Mutating a minibinder against the regulatory protein ArsR

The target is the regulatory protein ArsR from the Bacteroidota/Chlorobiota group.

Target sequence: MTHTRDIFQAIADPTRRQIIGMLAQKSLNVNAIAKEFAITRQAVSLHVQLLNDCGLITIRQQGRERYCEAKLEKLKEVTDWVDQYRKYWDNQFDSLESYLAKIQKK

Starting binder sequence: SEEALKRRLASILVSEEDPGIADEVEKLSKEQVIALLNFYANMLAQAAREVEKKFGSGGYSKEEVANLIDLLFELVALLFRIEASKIIRRVLAQ

Every structure and outcome described here comes from a model's prediction, and none from an experiment.

1. When introduced into the starting binder, F80I and E83F have no appreciable effect on predicted binding. Binder Phe80 only grazes the target's Phe93, whereas Ile80 rests against it. At position 83, phenylalanine meets the same ring that glutamate already reaches. Elsewhere, binder Glu31 trades a hydrogen bond to target Tyr99 for a salt bridge to Lys106. Extra hydrophobic surface around Phe93 seems to add little, and the starting design remains the incumbent, the best so far and the basis of the next mutant.

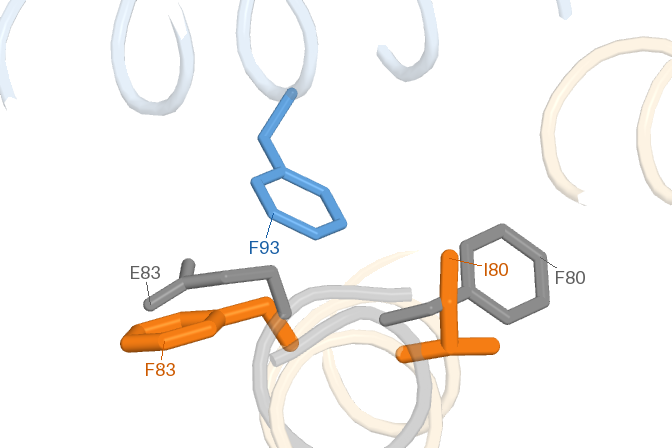
F80I and E83F beside target Phe93, with old side chains in gray, new ones in orange and the target in blue. Throughout, dashed lines are the polar contacts of just the one model drawn; the discussion ignores those that don't recur across predictions.

2. Under F73K, the predicted affinity of the binder moves upward. Neither phenylalanine nor lysine makes a lasting target contact from this site in helix 4, although neighboring Leu72 now reaches the target's Tyr85. The contacts do not really explain the gain; a charged side chain may simply suit this part of the helix better. The mutant becomes the incumbent.

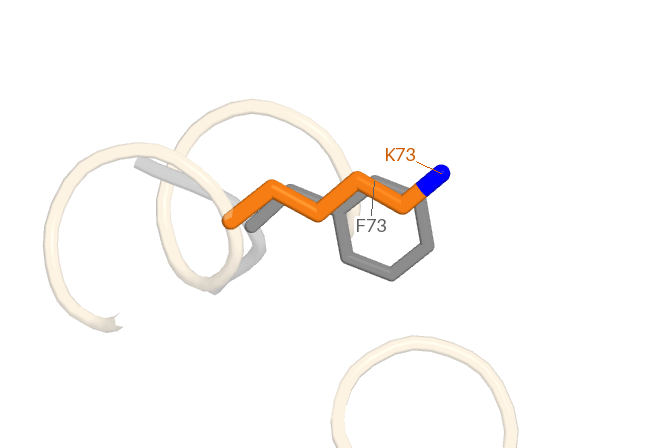
F73K, with no target residue near enough to be drawn.

3. The computed outcome of Q32F with L68M is a less stable complex. In binder helix 3, Gln32 hydrogen-bonds to the target's Gln104 and Leu100 backbone. Phenylalanine can make neither bond and also loses touch with target Ile103. In helix 4, Met68 leans on target Gln9 instead of Ala12, while binder Val51 parts from target Trp81. Either mutation could be responsible, and both are dropped.

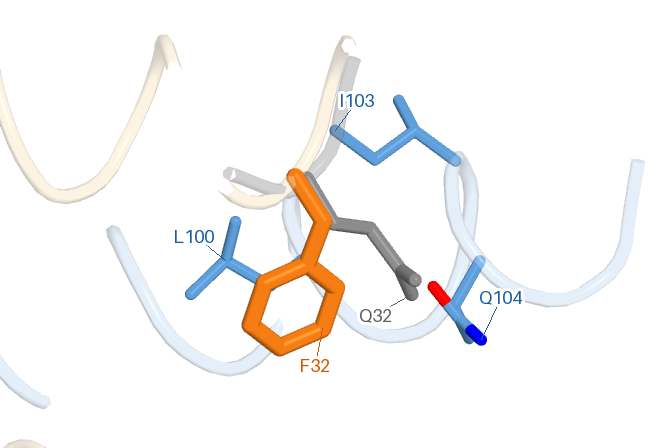
Q32F with target Leu100, Ile103 and Gln104.

4. Basically, L75V pushes predicted binding neither up nor down. Leu75, in binder helix 4, sits against the target's Val82, which the shorter valine hardly reaches. Binder Gln46 also loses its contact with target Tyr85. Close packing at position 75 appears dispensable, but nothing is gained and the incumbent stays.

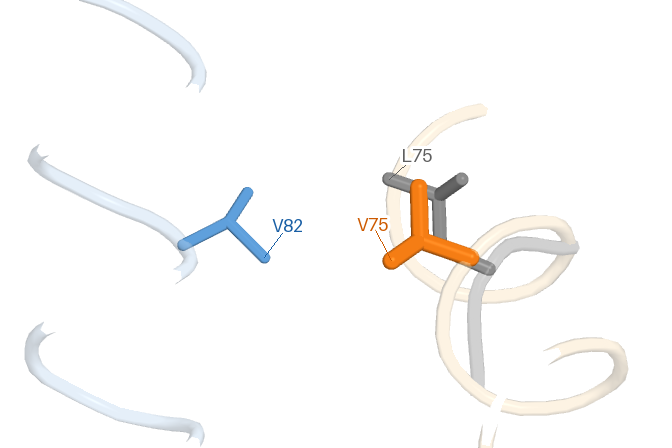
L75V next to target Val82.

5. Introducing L75M makes little difference to modelled binding. Methionine is long and flexible enough to preserve leucine's contact with the target's Val82. Together with the valine mutant, this suggests that the site accepts aliphatic side chains of several shapes. Leu75 is retained.

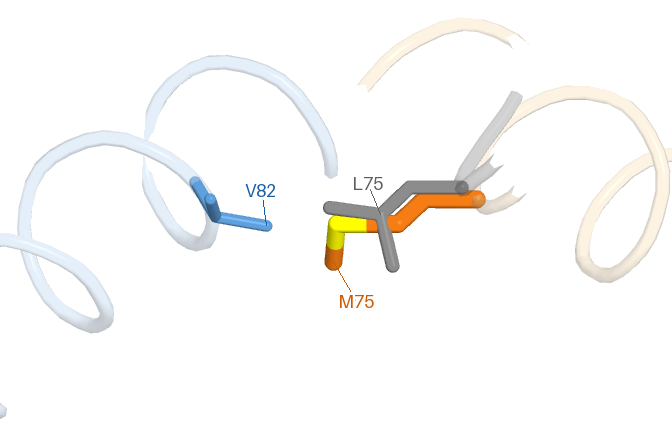
L75M next to target Val82.

6. Under Q32R and E50R, the computed affinity holds about level. Binder Arg32 keeps glutamine's hydrogen bonds to the target's Gln104 and Leu100 backbone, as well as its contact with Ile103. Farther along helix 3, Arg50 lies against target Trp81 in addition to Tyr85. A few contacts lapse elsewhere, including that of binder Glu31 with target Ile103, so gains and losses may cancel. Neither mutation is kept.

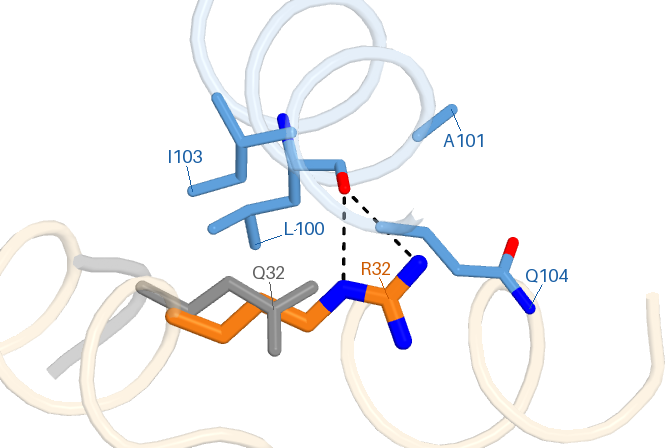
Q32R among target Leu100, Ala101, Ile103 and Gln104.

7. The outcome of I87N with V91Q is a complex of much the same predicted stability. Near the end of binder helix 4, Asn87 stays against target Glu97 but gives up isoleucine's contact with Phe93. Gln91 still touches target Leu100 and Ala101, as valine does, and adds hydrogen bonds to the backbone of Glu97 and Ala101. New hydrogen bonds need not help, since polar groups must shed water to form them. The incumbent stands.

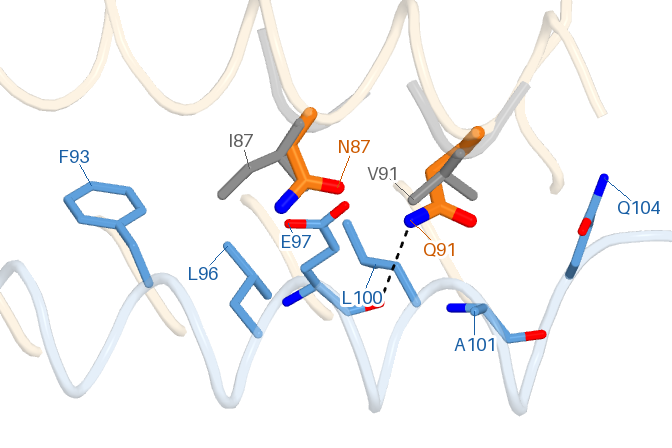
I87N and V91Q with target Phe93, Leu96, Glu97, Leu100, Ala101 and Gln104.

8. In effect, L72V and L79S leave predicted binding where it is. Both shorten side chains on binder helix 4. Val72 keeps the target's Trp81 but no longer reaches Tyr85, and Ser79 touches target Trp89 in place of Arg86 and Phe93. The middle of this helix seems to tolerate trimming, though the incumbent keeps both leucines.

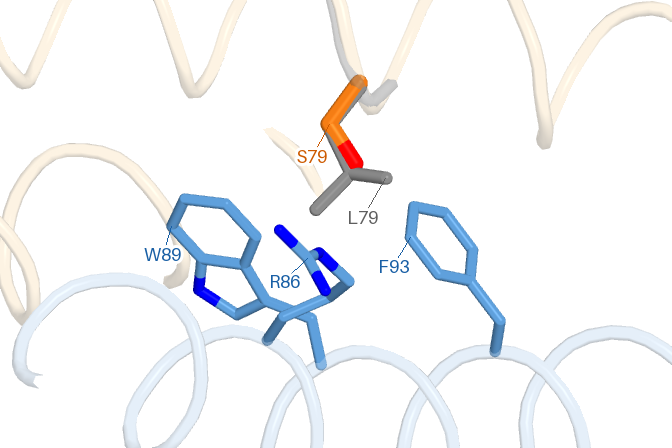
L79S with target Arg86, Trp89 and Phe93.

9. When introduced together, Q32V and K54L are predicted to impair binding. Binder Val32 lies against target Leu100, Ile103 and Gln104 without glutamine's hydrogen bonds, although binder Lys27 and Ser29 now bond to Gln104. Leu54 keeps lysine's contact with target Phe8 but loses Trp81. Helix 3 also loses contacts from Glu31, Ala35 and Glu50, which suggests that it seats less well along its length. The two effects cannot be separated here, and the mutant is set aside.

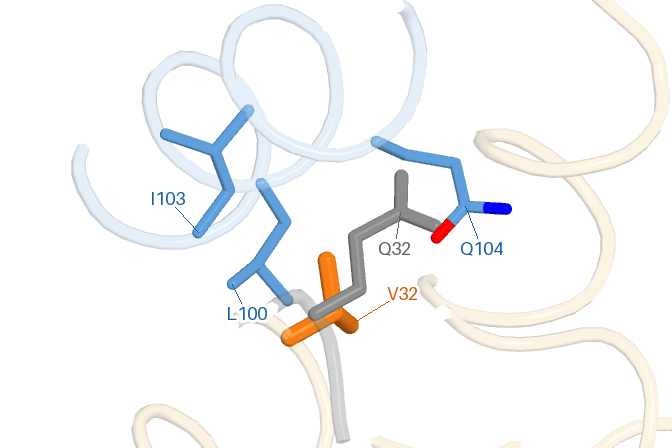
Q32V with target Leu100, Ile103 and Gln104.

10. Under E64L and N67Y, the modelled affinity moves downward. Early in binder helix 4, Leu64 settles onto the target's Gln9 and Ala12, which glutamate only brushes. Tyr67 turns to target Arg17, whereas asparagine touches Ala12. Meanwhile, binder Leu68 loses Ala12 and binder Leu71 loses Arg17. The new side chains may gain their contacts by displacing useful neighbors. The incumbent is unchanged.

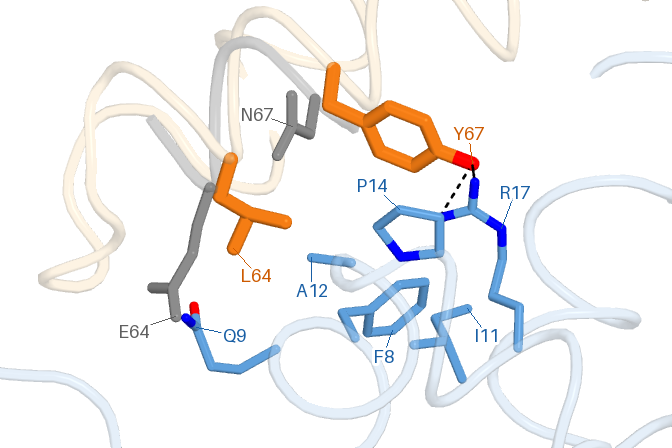
E64L and N67Y with target Phe8, Gln9, Ile11, Ala12, Pro14 and Arg17.

11. The predicted outcome of L36M with V91M is a complex about as stable as before. Binder Met36 takes over leucine's contact with the target's Leu100. Met91 also touches Leu100, but misses target Ala101 and Gln104, which the compact valine reaches. Longer side chains bring no wider coverage here, and neither is carried forward.

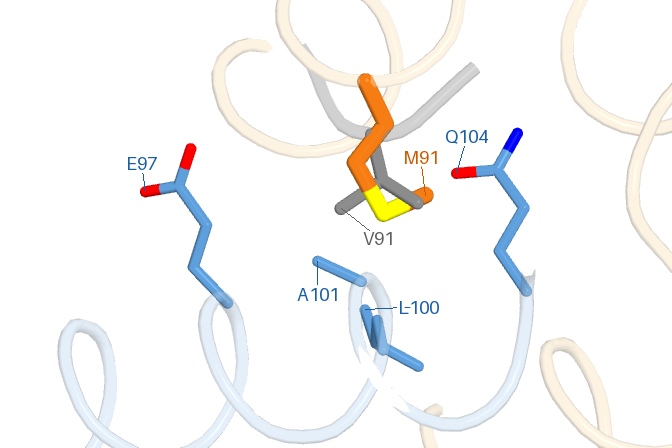
V91M with target Glu97, Leu100, Ala101 and Gln104.

12. Basically, Q32M and N67G push predicted binding upward. Binder Met32 gives up glutamine's hydrogen bonds and lies along the target's Leu100, Ile103 and Gln104, a largely nonpolar patch that plausibly suits a flexible hydrophobic chain. Gly67 loses asparagine's contact with target Ala12, but its backbone hydrogen-bonds to target Arg17, and binder Leu68 gains contact with target Phe8. Removing a side chain may allow a closer approach. Neither mutation can be credited alone, and both enter the new incumbent.

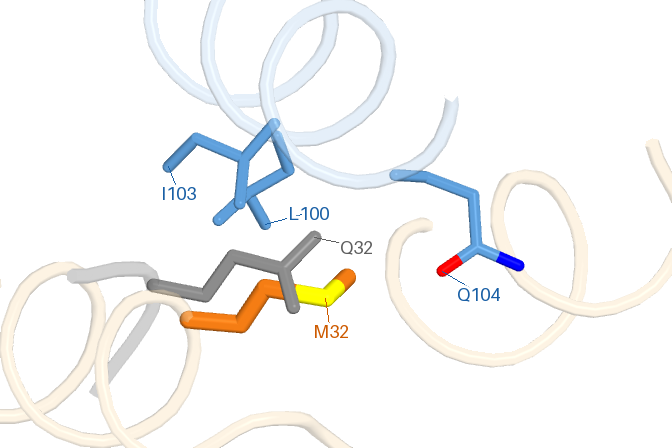
Q32M with target Leu100, Ile103 and Gln104.

13. When introduced into this binder, Q46F and V76R improve computed binding. In helix 3, Gln46 touches the target's Tyr85 and Trp89; Phe46 adds Tyr88, placing a ring within an aromatic cluster. In helix 4, Arg76 exchanges valine's contact with Tyr85 for a hydrogen bond to the backbone of target Val82, a residue that binder Leu72 now touches too. Either change could account for the gain, and the double mutant becomes the incumbent.

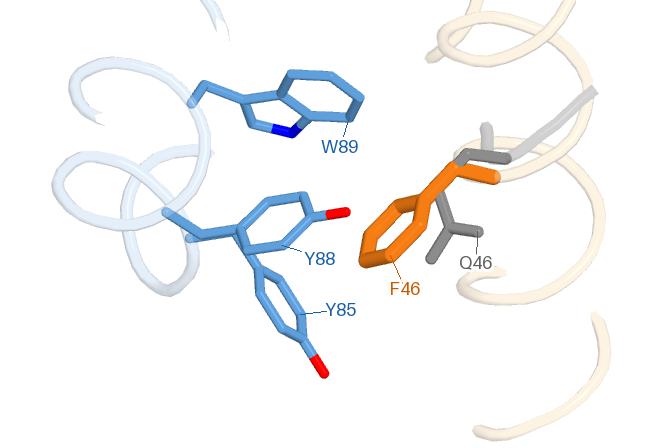
Q46F with target Tyr85, Tyr88 and Trp89.

14. Under L36F, the expected affinity scarcely moves. Binder Leu36 touches the target's Leu100, and the larger phenylalanine extends to Leu96 as well. However, binder Val91 loses target Leu100 and Ala101 while gaining a backbone hydrogen bond to Gln104. The two binder positions may compete for space over the same patch. Leu36 stays.

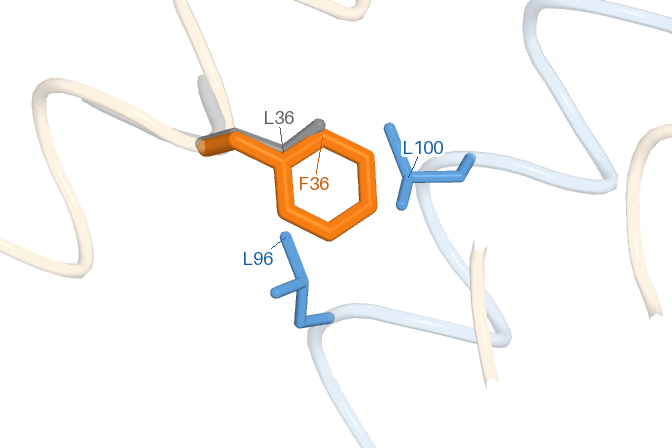
L36F with target Leu96 and Leu100.

15. The modelled outcome of K54L with V91I is essentially unchanged stability of the complex. Binder Ile91 reproduces valine's contacts with target Leu100, Ala101 and Gln104. Binder Lys54 spans target Phe8 and Trp81, whereas Leu54 this time keeps only Trp81. K54L is therefore tolerable in some settings, which hints at a role for Q32V in mutant 9, although the backgrounds differ. The incumbent holds.

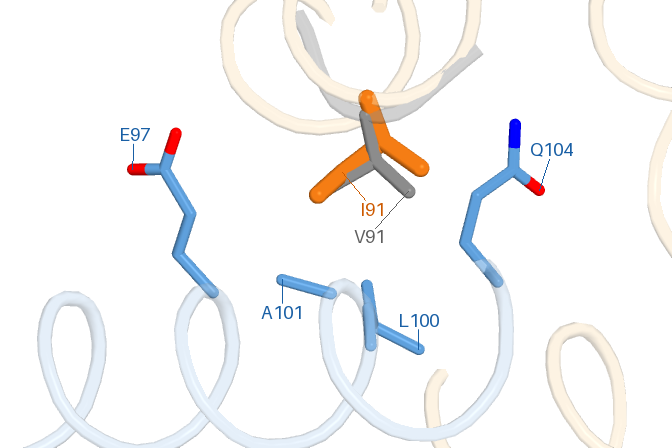
V91I with target Glu97, Leu100, Ala101 and Gln104.

16. On balance, R76M and R90D push predicted binding in neither direction. Binder Met76 rests on the target's Trp89 instead of bonding to the Val82 backbone. Asp90 replaces arginine's salt bridge to target Glu97 with a nearby like charge, normally an unfavorable exchange. That bridge may contribute little, or the methionine contact and a new hydrogen bond from binder Glu50 to target Tyr85 may compensate. Both arginines are retained.

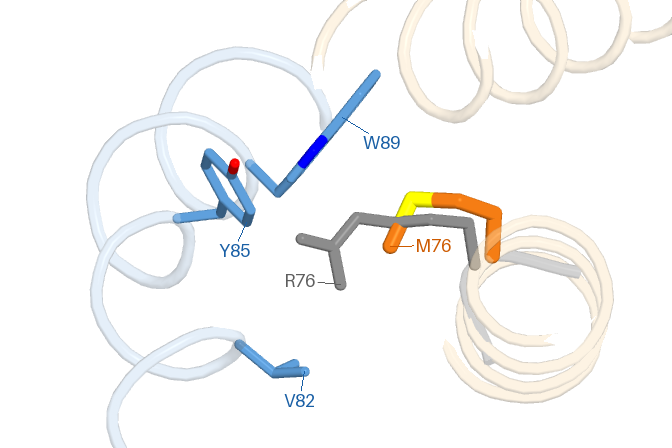
R76M with target Val82, Tyr85 and Trp89.

17. Introducing G59A and L68Y severely impairs predicted binding. In the binder loop before helix 4, Gly59 only skims the target's Gln9, and alanine makes no stable contact. Tyr68 keeps leucine's contact with target Phe8 but leaves Ala12 for Trp81, while binder Val51 loses Trp81 and binder Lys54 loses Phe8. The bulky ring may crowd its neighbors, though alanine could also strain a loop that relies on glycine's flexibility. Both mutations are discarded.

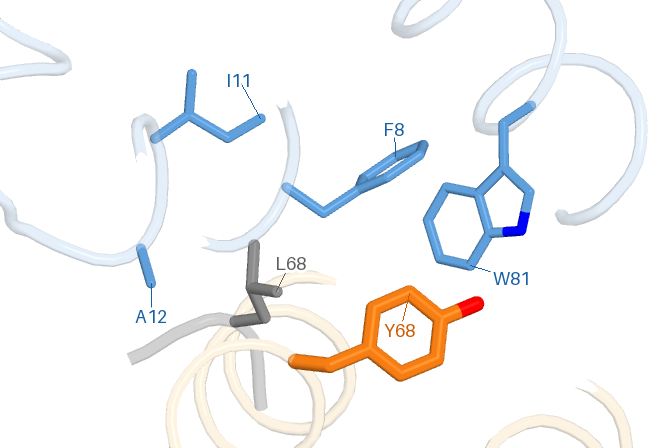
L68Y with target Phe8, Ile11, Ala12 and Trp81.

18. Under L68V and L75Y, the computed affinity falls. Binder Val68 keeps the target's Ala12 and touches Trp81, but loses leucine's contact with Phe8. Tyr75 remains against target Val82 and adds a hydrogen bond to Asp83. Since every mutant altered at position 68 fares worse, the loss of leucine there is a plausible cause, although it is never tested alone. The incumbent is kept.

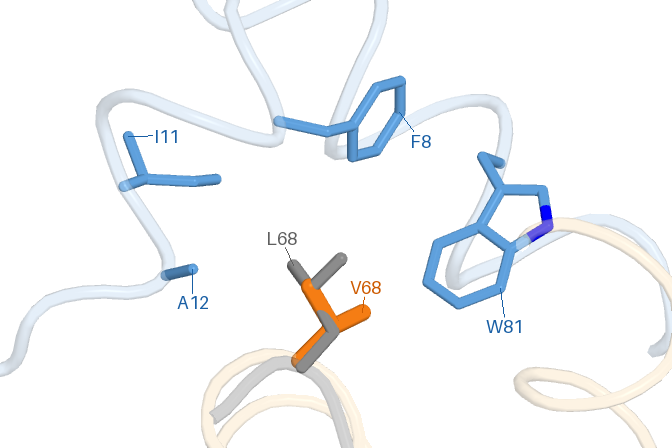
L68V with target Phe8, Ile11, Ala12 and Trp81.

The best design overall is mutant 13, which carries Q32M, Q46F, N67G, F73K and V76R. It is predicted to bind far better than the starting design, and its interface is modelled with confidence.

Final binder sequence: SEEALKRRLASILVSEEDPGIADEVEKLSKEMVIALLNFYANMLAFAAREVEKKFGSGGYSKEEVAGLIDLLKELRALLFRIEASKIIRRVLAQ

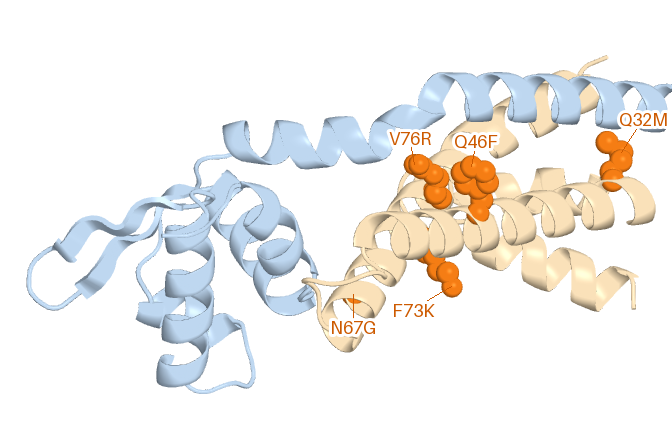
The whole final complex, with the target in pale blue, the binder in pale orange and the side chains that differ from the start as orange spheres.

For this target, the predictions favor a long, mostly hydrophobic face built from binder helices 3 and 4. At its center, binder Phe39, Met43 and Phe46 cover the target's aromatic run of Tyr85, Tyr88, Trp89 and Phe93. At one end, binder Met32, Leu36 and Val91 gather around target Leu100. At the other, binder Val51, Lys54, Phe55 and Leu68 meet the patch formed by target Phe8, Ala12 and Trp81. Positions 39, 43, 51 and 55 are never varied, so their role is inferred from contacts alone.

The favored combinations are flexible methionine at binder position 32 with glycine at 67, and an aromatic ring at 46 with arginine at 76, which reaches the target backbone. Glycine's hydrogen bond to target Arg17 does not persist in the final model, so its small size may matter more. Lysine is preferred to phenylalanine at 73, despite making no steady contact. Binder positions 36, 75 and 91 accept several side chains without a predicted gain, and the salt bridge from Arg90 appears replaceable.

The predictions argue most consistently against replacing binder Leu68, especially with tyrosine alongside alanine at 59. They also disfavor leucine at 64 paired with tyrosine at 67 and, less certainly, phenylalanine or valine at 32. Above all, they favor side chains that fit without disturbing the packing of their neighbors.